# Side-chain substitutions in an antibody Fv directed at a Theionarchaea protein

A helical surface that mixes leucines and aromatic rings with glutamines, and has charged residues at its margins, poses a double chemical problem. A binder must cover the nonpolar groups while offering hydrogen bonds to the polar groups that it screens from water. The site examined here was such a surface, on the NADH:ubiquinone oxidoreductase 30kDa subunit domain-containing protein from unclassified Theionarchaea. All structures and binding outcomes described were computed, and none was measured.

Target sequence: MKAEELIEQVKALLGKNLLTYSVGRRNRVFIKVKNGYHLQVVTFFHQLEGHLSVISSVDLGEELELVYHFEISPLQVGLKTSAPKTSPRIETISDIYPSAAWYEREAMEMMGFNIVNHPDPRHLFLPDEYTECPLRRY

Starting Fv sequences: VH: QITLKESGPTLVKPTQTLTLTCTFSGFSESLSKMWVSWIRQPPGKALEWLALIFTENKKVNNPSLKSRLTVTKDTSKNQVVLTMTNMDPVDTATYYCARVDTTLNLAYWGQGTLVTVSS VL: DIQMTQSPSSLSTSVGDRVTITCRASQGISYNLAWYQQKPGKAPKLLIYEATTLQSGVASRFSGSGSGTDFTFTISSLQPEDVATYFCQQNRTLQLTFGQGTKLEIK

A model of the two together, with the target as the first chain:
């Protein structure tokens, strides 16, 4: 699928809830969607036989952002969504992509996301009683 | 004015294949940019989702009917076509097509067409 | 697959009464829920999407609440034209499922 076709389909699905997009060199696509609408895009990518490579997280200052890195041959797609740092709720994608559960635990532990409906929210690295989020900017 | 219209046979015999066409008119957007769903409703019963098509060859079918359903999109004719094999009297229903609005809401529905399956 | 269970299956009440219909999902669906009204012989009409957002042109006596697994649809003051069957529908994924419906009648 071409990058332009992918963007057109995401526009049709989300309308105004598609916030921004960019098409870079070497089939790199980034899209940012309003919080809560990422699940529909993730499901769409799954139907395109997309592969979830990794989830990264970013502290934007007033918001926390997740970037879901997908390979949808030949495209490399970064799906972004964010939440206020004061209420950093983002719905899990782990029932669509089970491998996401591990990356989501890392995000909860290190950045303080509240990954809603997560199947196993235990810490991966820090003791369970440790409450500070070492990668977040305070 | 946006309209969707289901067309096809109203009577089908058991074991036959049903083919229904949804024709779109009054849209400024191309059908290639639209997601379309098929839904059915047996008389006096609940709605049952059948399929969702988003590209000419990419779709999701209801798992309970997956082997029986084919959905195609013909953008040149502004048509979406549902094909359902091995019809049975339990498949008697009103069949609807719907345009998916944002967030997978079914905001635009056709009027529906009743399909009766009997000998 | 996500199952949607509505309660009650039917309801008979008086004009002006408050009507409450519930819908429960078999797993968490966040706010990804819509409510539809269907009158006899007609296609369903979307009333509420994203659990709580009123569709344009829909009367303000209709409302929705809830998130996760438990959702409520409310008519604040029943009108005669509200006699219909009401359905919930989850849209968390591309596989859509409907509740079995609630038939609303006036005494």
């Amino acid at each position: 699928m071409k990058a332009e076709e992918l963007i057109e389909q995401v526009k049709a699905l989300l309308g105004k809830n598609l916030l921004t997009y960019s098409v870079g060199r070497r089939n790199r696509v980034f899209i940012k969607v309003k919080n809560g609408y990422h699940l529909q895009v993730v499901t769409f990518f799954h139907q395109l036989e997309g592969h979830l490579s990794v989830i990264s997280s970013v502290d934007l200052g007033e918001e926390l952002e997740l970037v879901y890195h997908f390979e949808i041959s030949p495209l490399q797609v970064g799906l972004k969504t964010s939440a206020p740092k004061t209420s950093p709720r983002i719905e899990t994608i782990s029932d669509i992509y089970p491998s996401a559960a591990w990356y989501e635990r890392e995000a909860m532990e290190m950045m303080g996301f509240n990954i809603v409906n997560h199947p196993d929210p235990r810490h991966l690295f820090l003791p369970d009683e440790y409450t500070e989020c070492p990668l977040r900017r305070y | 004015q946006i309209t969707l219209k289901e067309s096809g046979p109203t009577l089908v015999k058991p074991t036959q294949t049903l083919t229904l066409t949804c024709t779109f008119s009054g849209f400024s957007e191309s059908l290639s940019k639209m997601w379309v769903s098929w839904i059915r409703q047996p008389p006096g019963k609940a709605l049952e989702w059948l399929a969702l098509i988003f590209t000419e060859n990419k779709k999701v079918n209801n798992p309970s009917l997956k082997s029986r359903l084919t959905v195609t999109k013909d953008t040149s004719k502004n048509q979406v076509v549902l094909t359902m094999t091995n019809m049975d009297p339990v498949d008697t229903a009103t069949y609807y097509c719907a345009r998916v609005d944002t967030t997978l809401n079914l905001a635009y529905w056709g009027q529906g067409t009743l399909v009766t399956v009997s000998s | 697959d996500i199952q949607m269970t509505q309660s009650p299956s039917s309801l008979s009440t008086s004009v002006g009464d408050r009507v409450t219909i519930t819908c429960r999902a078999s797993q968490g669906i966040s706010y990804n829920l819509a409510w539809y009204q269907q009158k006899p012989g007609k296609a369903p009409k979307l009333l509420i999407y994203e659990a709580t957002t009123l569709q344009s042109g829909v009367a303000s006596r209709f409302s929705g609440s809830g998130s996760g697994t438990d959702f409520t649809f409310t008519i604040s003051s029943l009108q005669p034209e509200d006699v219909a069957t009401y359905f919930c529908q989850q849209n968390r994924t591309l596989q859509l499922t409907f509740g079995q419906g609630t038939k609303l009648e006036i005494k």

Residues were numbered sequentially along each chain, not by an antibody convention. Binder residues are labelled heavy or light. Each mutant was made from, and compared with, the incumbent, meaning the best design up to that point.

## Light p.Leu94Asn

Predicted affinity decreased sharply with light p.Leu94Asn, in CDR-L3, and the starting design remained the incumbent. The leucine had rested against target Thr43 and Phe44, whereas the mutant could not be placed reliably on the target. Asparagine is similar in size but polar, so the likely cost was that of putting an amide against a largely nonpolar patch.

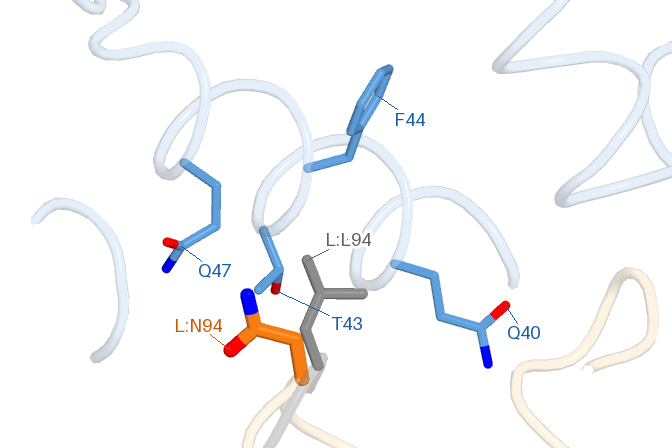
Light p.Leu94Asn is overlaid on the earlier design's pose, with the old side chain in gray, the new one in orange, and target Gln40, Thr43, Phe44 and Gln47 in blue. These views use one predicted model apiece and draw its polar contacts as dashes; the description keeps to bonds found in a majority of the models.

## Heavy p.Lys33Ser

Heavy p.Lys33Ser, in CDR-H1, was computed to be about neutral and was not retained. The lysine had only grazed target Glu8, Gln9 and Ala12, and the serine settled against Glu8. Heavy Lys58 gained a salt bridge to target Glu49, while heavy Thr55 lost its packing against target Gln9. The long cationic side chain thus appeared dispensable here.

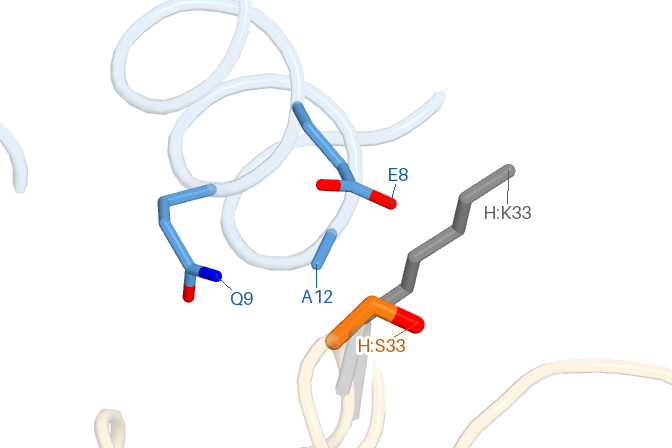
Heavy p.Lys33Ser is shown beside target Glu8, Gln9 and Ala12.

## Heavy p.Lys58Met

The CDR-H2 substitution heavy p.Lys58Met was expected to reduce affinity greatly and was discarded. The lysine had lain against target Leu48, but no dependable binding mode emerged with methionine. Because methionine preserves a long aliphatic chain, the result suggested that the charge mattered, perhaps through attraction to nearby target Glu49.

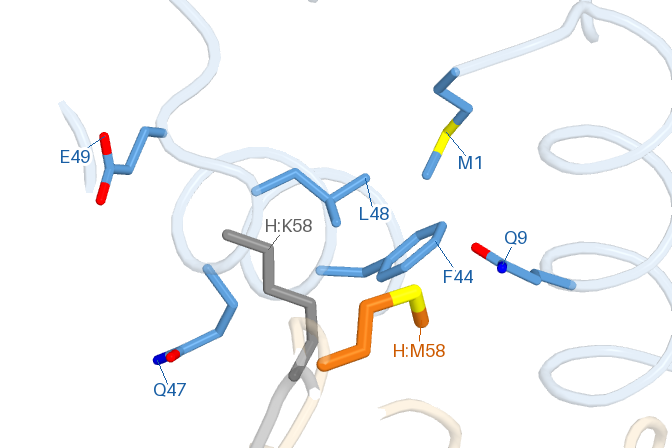
Heavy p.Lys58Met is shown with target residues including Gln47, Leu48 and Glu49.

## Heavy p.Phe54Trp

Heavy p.Phe54Trp, also in CDR-H2, was computed to be unfavorable, leaving the incumbent in place. The phenyl ring had packed against target Phe44 and Gln47, and the mutant's placement was uncertain. Tryptophan retains aromatic character, so its larger ring system may simply have fitted poorly against this helix.

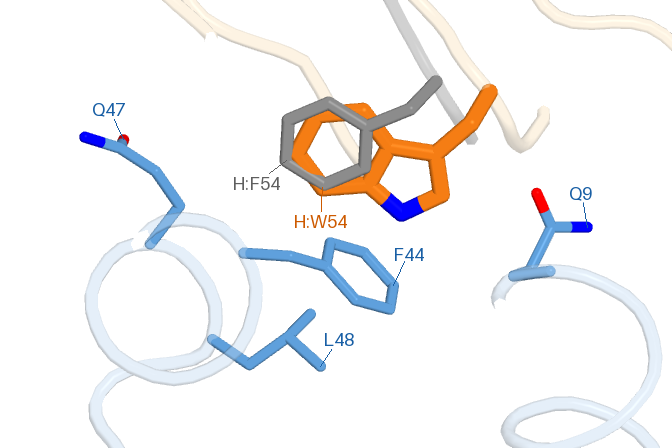
Target Gln9, Phe44, Gln47 and Leu48 are drawn around heavy p.Phe54Trp.

## Light p.Arg92Ile

Predicted affinity was essentially unchanged by light p.Arg92Ile, in CDR-L3, which was not carried forward. The arginine had packed against target Leu39, formed salt bridges with Glu91 and Asp95, and hydrogen-bonded to the backbone of Thr92. Isoleucine kept the Leu39 contact and made a backbone-to-backbone hydrogen bond with target Gln40. Elsewhere, heavy Lys33 gained a salt bridge to target Glu8, and heavy Thr55 lost its packing against target Gln9. The arginine's ion pairs may have contributed little net energy, as is common near solvent, or the new contacts may have compensated.

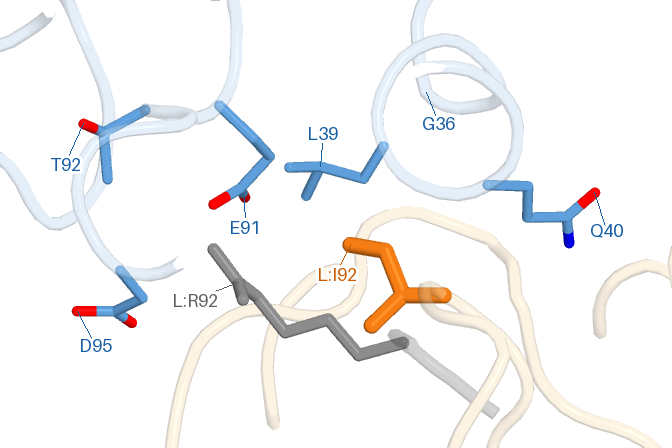
Light p.Arg92Ile is shown with target Gly36, Leu39, Gln40, Glu91, Thr92 and Asp95.

## Heavy p.Thr55Asn

A large decrease in predicted affinity followed heavy p.Thr55Asn, in CDR-H2, and threonine was kept. It had packed against target Gln9, whereas the mutant yielded no trustworthy complex. That contact had disappeared in other mutants without penalty, so its loss did not explain the result. The branched threonine may instead have helped to shape the loop.

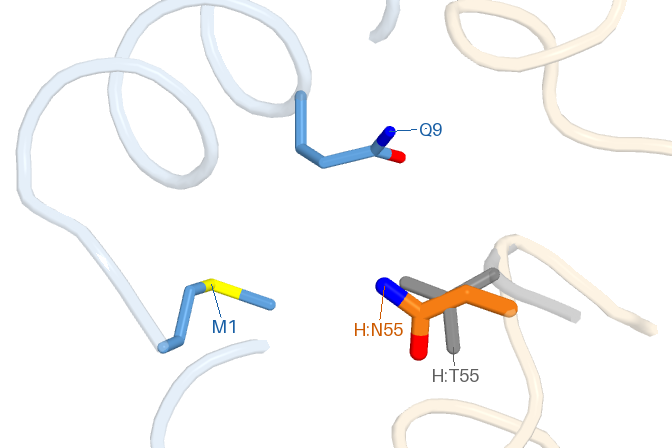
Heavy p.Thr55Asn is superimposed on the earlier design's pose beside target Met1 and Gln9.

## Heavy p.Thr103Ser

Heavy p.Thr103Ser, in CDR-H3, was expected to enhance affinity, and this mutant became the incumbent. Both residues made a backbone-to-backbone hydrogen bond with target Leu13, packed against Tyr37 and bonded through their backbone to Gln40. The contacts therefore did not account for the gain. Removing a methyl group while keeping the hydroxyl may have eased crowding where the loop approached the target closely.

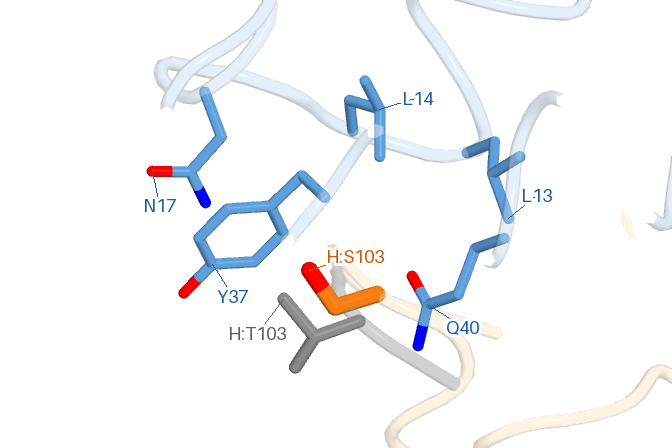
Heavy p.Thr103Ser is shown among target Leu13, Leu14, Asn17, Tyr37 and Gln40.

## Heavy p.Ser103Glu / light p.Tyr49Arg

The double mutant heavy p.Ser103Glu / light p.Tyr49Arg was computed to be strongly unfavorable and was rejected. Heavy Ser103 had engaged target Leu13, Tyr37 and Gln40, while light Tyr49, a framework residue, had only brushed target Lys16. No reliable arrangement was obtained for the mutant. Burial of a carboxylate and repulsion between the arginine and target Lys16 were both plausible, but their effects could not be separated.

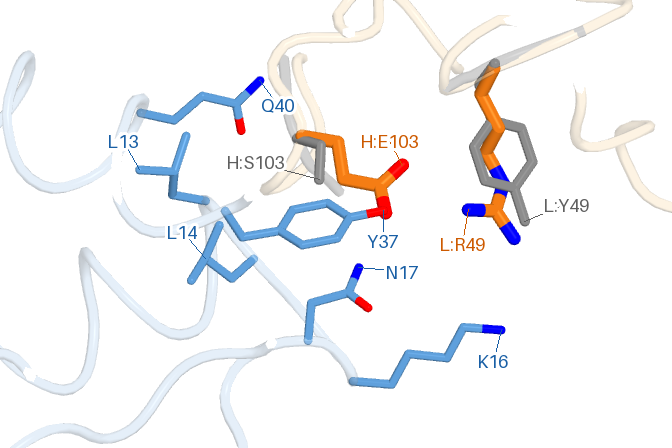
Heavy p.Ser103Glu / light p.Tyr49Arg is overlaid on the earlier design's pose with target Leu13, Leu14, Lys16, Asn17, Tyr37 and Gln40.

## Heavy p.Ser103Asp

With heavy p.Ser103Asp, predicted affinity decreased steeply, so serine stayed. The serine's contacts with target Leu13, Tyr37 and Gln40 gave way to a poorly defined complex. An acid at this position was thus sufficient for a large predicted loss, probably because it would have to shed water without finding a compensating positive charge.

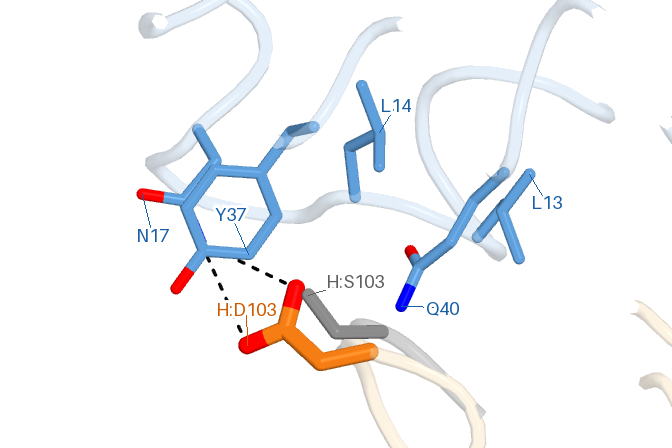
Target Leu13, Leu14, Asn17, Tyr37 and Gln40 are drawn around heavy p.Ser103Asp.

## Heavy p.Thr102Gly

Heavy p.Thr102Gly, in CDR-H3, was computed to be favorable and joined heavy Ser103 in the incumbent. Just before the substitution, the threonine had made only glancing contact with target Leu13, Leu14 and Lys16. Glycine likewise skimmed target Ala12 through Gly15, and heavy Thr55 lost its packing against target Gln9. With no firm new contact to explain the gain, one possibility was that glycine let the neighboring backbone adopt a less strained conformation.

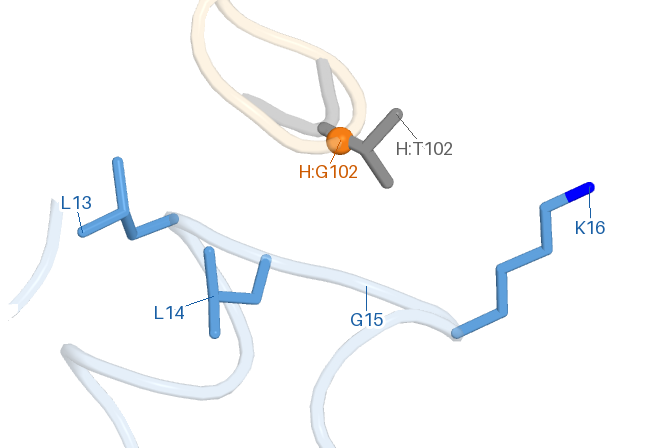
Heavy p.Thr102Gly is shown beside target Leu13, Leu14, Gly15 and Lys16.

## Light p.Tyr31Phe

Predicted affinity increased with light p.Tyr31Phe, in CDR-L1, and the substitution was carried forward. Neither ring made a persistent contact with the target, and the only change elsewhere was that heavy Lys58 ceased to pack against target Leu48. The contacts offered no explanation, although removing the hydroxyl might have lowered the cost of displacing water near the interface.

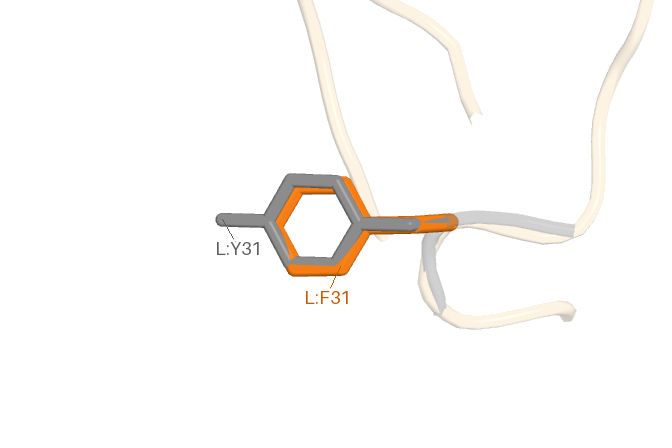
Light p.Tyr31Phe is shown with no target residue near enough to be drawn.

## Heavy p.Ser103Val / light p.Thr93Asn

Together, heavy p.Ser103Val / light p.Thr93Asn were expected to reduce affinity, and neither was adopted. In the incumbent, heavy Ser103 by now also hydrogen-bonded to target Asn17. Valine preserved the contacts with target Leu13 and Tyr37 but lost the bonds to Asn17 and Gln40, and light Glu50 also lost a bond to Asn17. In CDR-L3, light Asn93 scarcely reached target Thr43, against which the threonine had packed. The missing hydroxyl at heavy position 103 was a reasonable suspect, but neither substitution was tested alone.

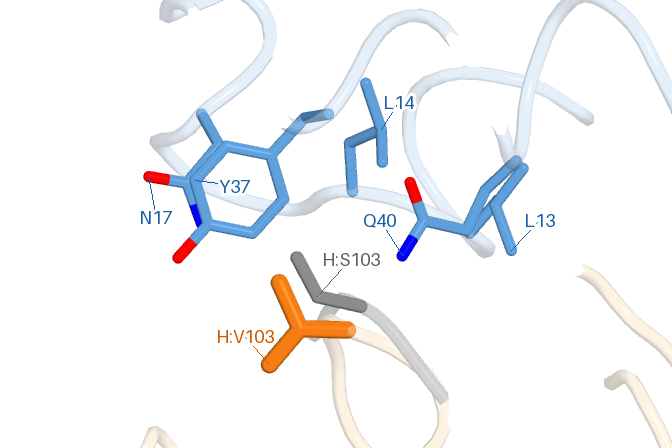
Heavy p.Ser103Val is shown with target Leu13, Leu14, Asn17, Tyr37 and Gln40.

## Heavy p.Trp35Val

Heavy p.Trp35Val, in CDR-H1, was computed to be highly unfavorable and was set aside. The tryptophan had hydrogen-bonded to target Gln9 and spanned Leu13 and Phe44, whereas valine reached only Ala12 and Leu13. Heavy Phe54 also lost its packing against target Gln47. New contacts from heavy Lys33, Thr55 and Lys58 to target Glu8, Gln9 and Leu48, respectively, did not compensate. The indole apparently supplied what valine could not: a broad surface bridging two helices, with a hydrogen-bond donor at its edge.

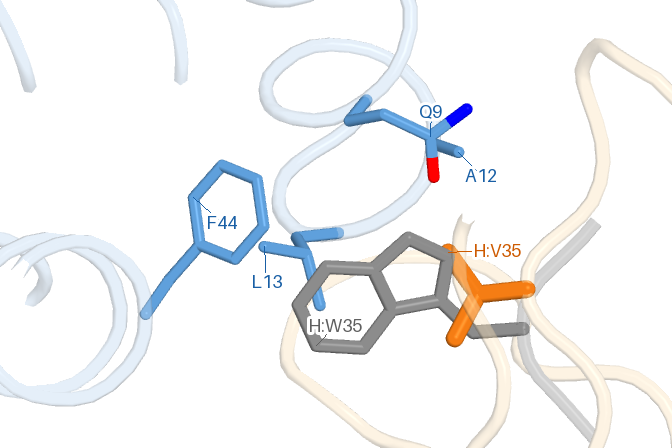
Heavy p.Trp35Val is shown against target Gln9, Ala12, Leu13 and Phe44.

## Light p.Asn91Asp

Predicted affinity decreased with light p.Asn91Asp, in CDR-L3, and the incumbent stood. The backbone hydrogen bond to target Gln40 survived, while heavy Phe54 lost its packing against target Gln47 and heavy Lys58 regained target Leu48. Since aspartate closely matches asparagine in shape, the added negative charge was the likelier cause.

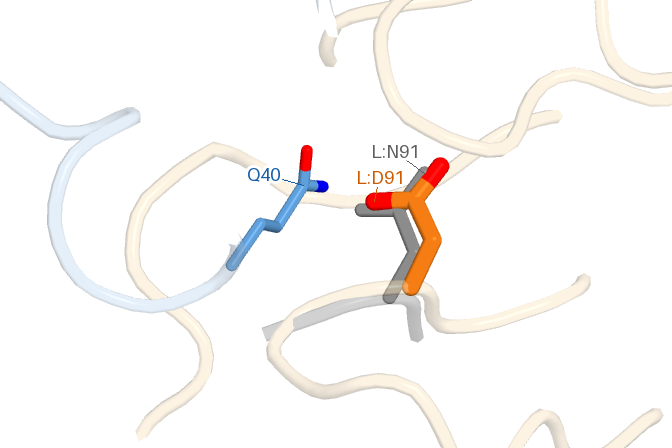
Light p.Asn91Asp is shown next to target Gln40.

## Light p.Ser30Ala

No appreciable change in affinity was expected from light p.Ser30Ala, in CDR-L1, so serine was retained. It had made no lasting target contact, and alanine came only marginally within reach of target Glu91. Heavy Trp35 added packing against target Ala12. The hydroxyl at this peripheral position seemed to matter little.

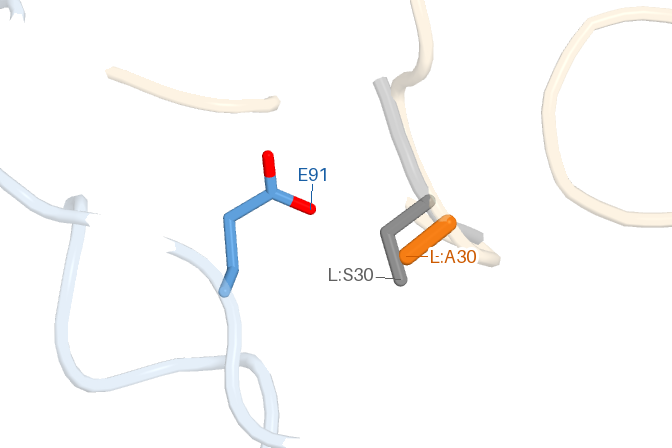
Light p.Ser30Ala is shown near target Glu91.

## Light p.Asn32Phe / light p.Thr93Ser

The pair light p.Asn32Phe / light p.Thr93Ser was expected to enhance affinity, and the mutant replaced the incumbent. In CDR-L1, the asparagine had merely grazed target Gly36, Tyr37 and Gln40, whereas phenylalanine packed against these and Leu39. In CDR-L3, serine kept only a trace of the threonine's contact with target Thr43.

Elsewhere, heavy Lys33 and Thr55 gained packing against target Glu8 and Gln9, respectively, and the backbone of heavy Lys59 bonded to target Gln47. Light Glu50 lost its hydrogen bond to target Asn17, light Arg92 its salt bridge to target Glu91, and light Leu94 its packing against target Phe44. Filling a loosely occupied space with a ring was a plausible source of the gain, but the outcome could be assigned only to the pair.

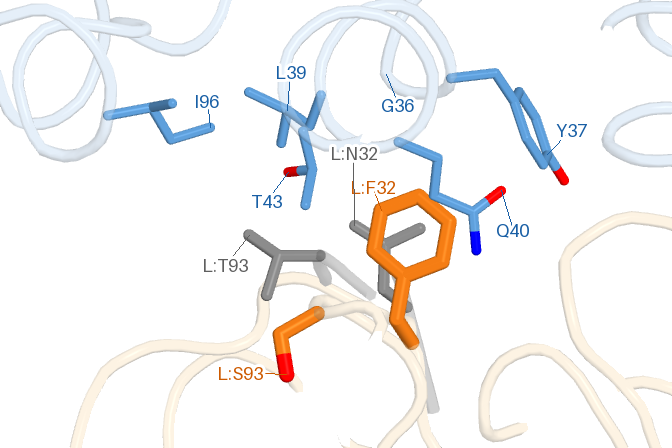
Light p.Asn32Phe / light p.Thr93Ser is shown with target Gly36, Tyr37, Leu39, Gln40, Thr43 and Ile96.

## The resulting design and the preferences of the site

The best design overall carried heavy p.Thr102Gly / heavy p.Thr103Ser / light p.Tyr31Phe / light p.Asn32Phe / light p.Thr93Ser. Its predicted affinity was far above that of the starting Fv, and its interface was modelled with confidence. In this complex, light Phe31 had also come to rest against target Gly36 and Tyr37.

Final Fv sequences: VH: QITLKESGPTLVKPTQTLTLTCTFSGFSESLSKMWVSWIRQPPGKALEWLALIFTENKKVNNPSLKSRLTVTKDTSKNQVVLTMTNMDPVDTATYYCARVDGSLNLAYWGQGTLVTVSS VL: DIQMTQSPSSLSTSVGDRVTITCRASQGISFFLAWYQQKPGKAPKLLIYEATTLQSGVASRFSGSGSGTDFTFTISSLQPEDVATYFCQQNRSLQLTFGQGTKLEIK

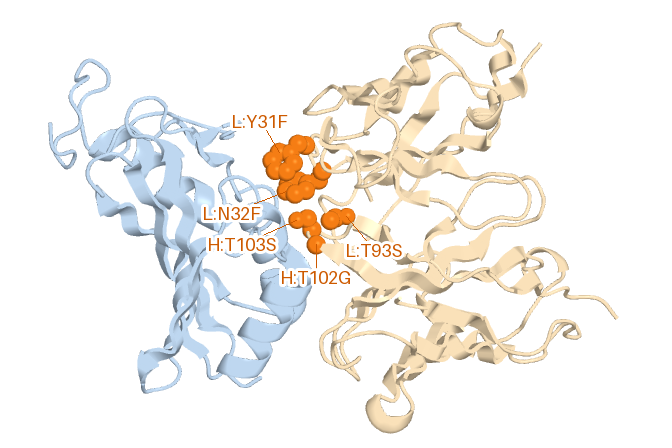
The whole final complex is shown with the target in pale blue, the binder in pale orange, and side chains that differ from the start as orange spheres.

The predictions favored well-fitted nonpolar coverage of target Leu13, Thr43, Phe44 and Gln47, supplied by tryptophan at heavy 35, phenylalanine at heavy 54 and leucine at light 94. Heavy Leu104 also covered target Leu13 and Gln40, but was never varied. In CDR-H3 they favored small residues, glycine at heavy 102 and serine at heavy 103, where the loop's backbone bonded to target Leu13 and Gln40. Near target Gly36 and Tyr37 they favored phenylalanine at light 31 and, in combination with light Ser93, at light 32. Heavy Thr55 and Lys58 were best preserved despite their intermittent contacts, whereas heavy 33, light 30 and light 92 each tolerated the replacement tried.

The predictions argued against acids at heavy 103 or light 91, asparagine at light 94 or heavy 55, and uncharged methionine at heavy 58. They also argued against exchanging the indole at heavy 35 for a small side chain, or enlarging the ring at heavy 54.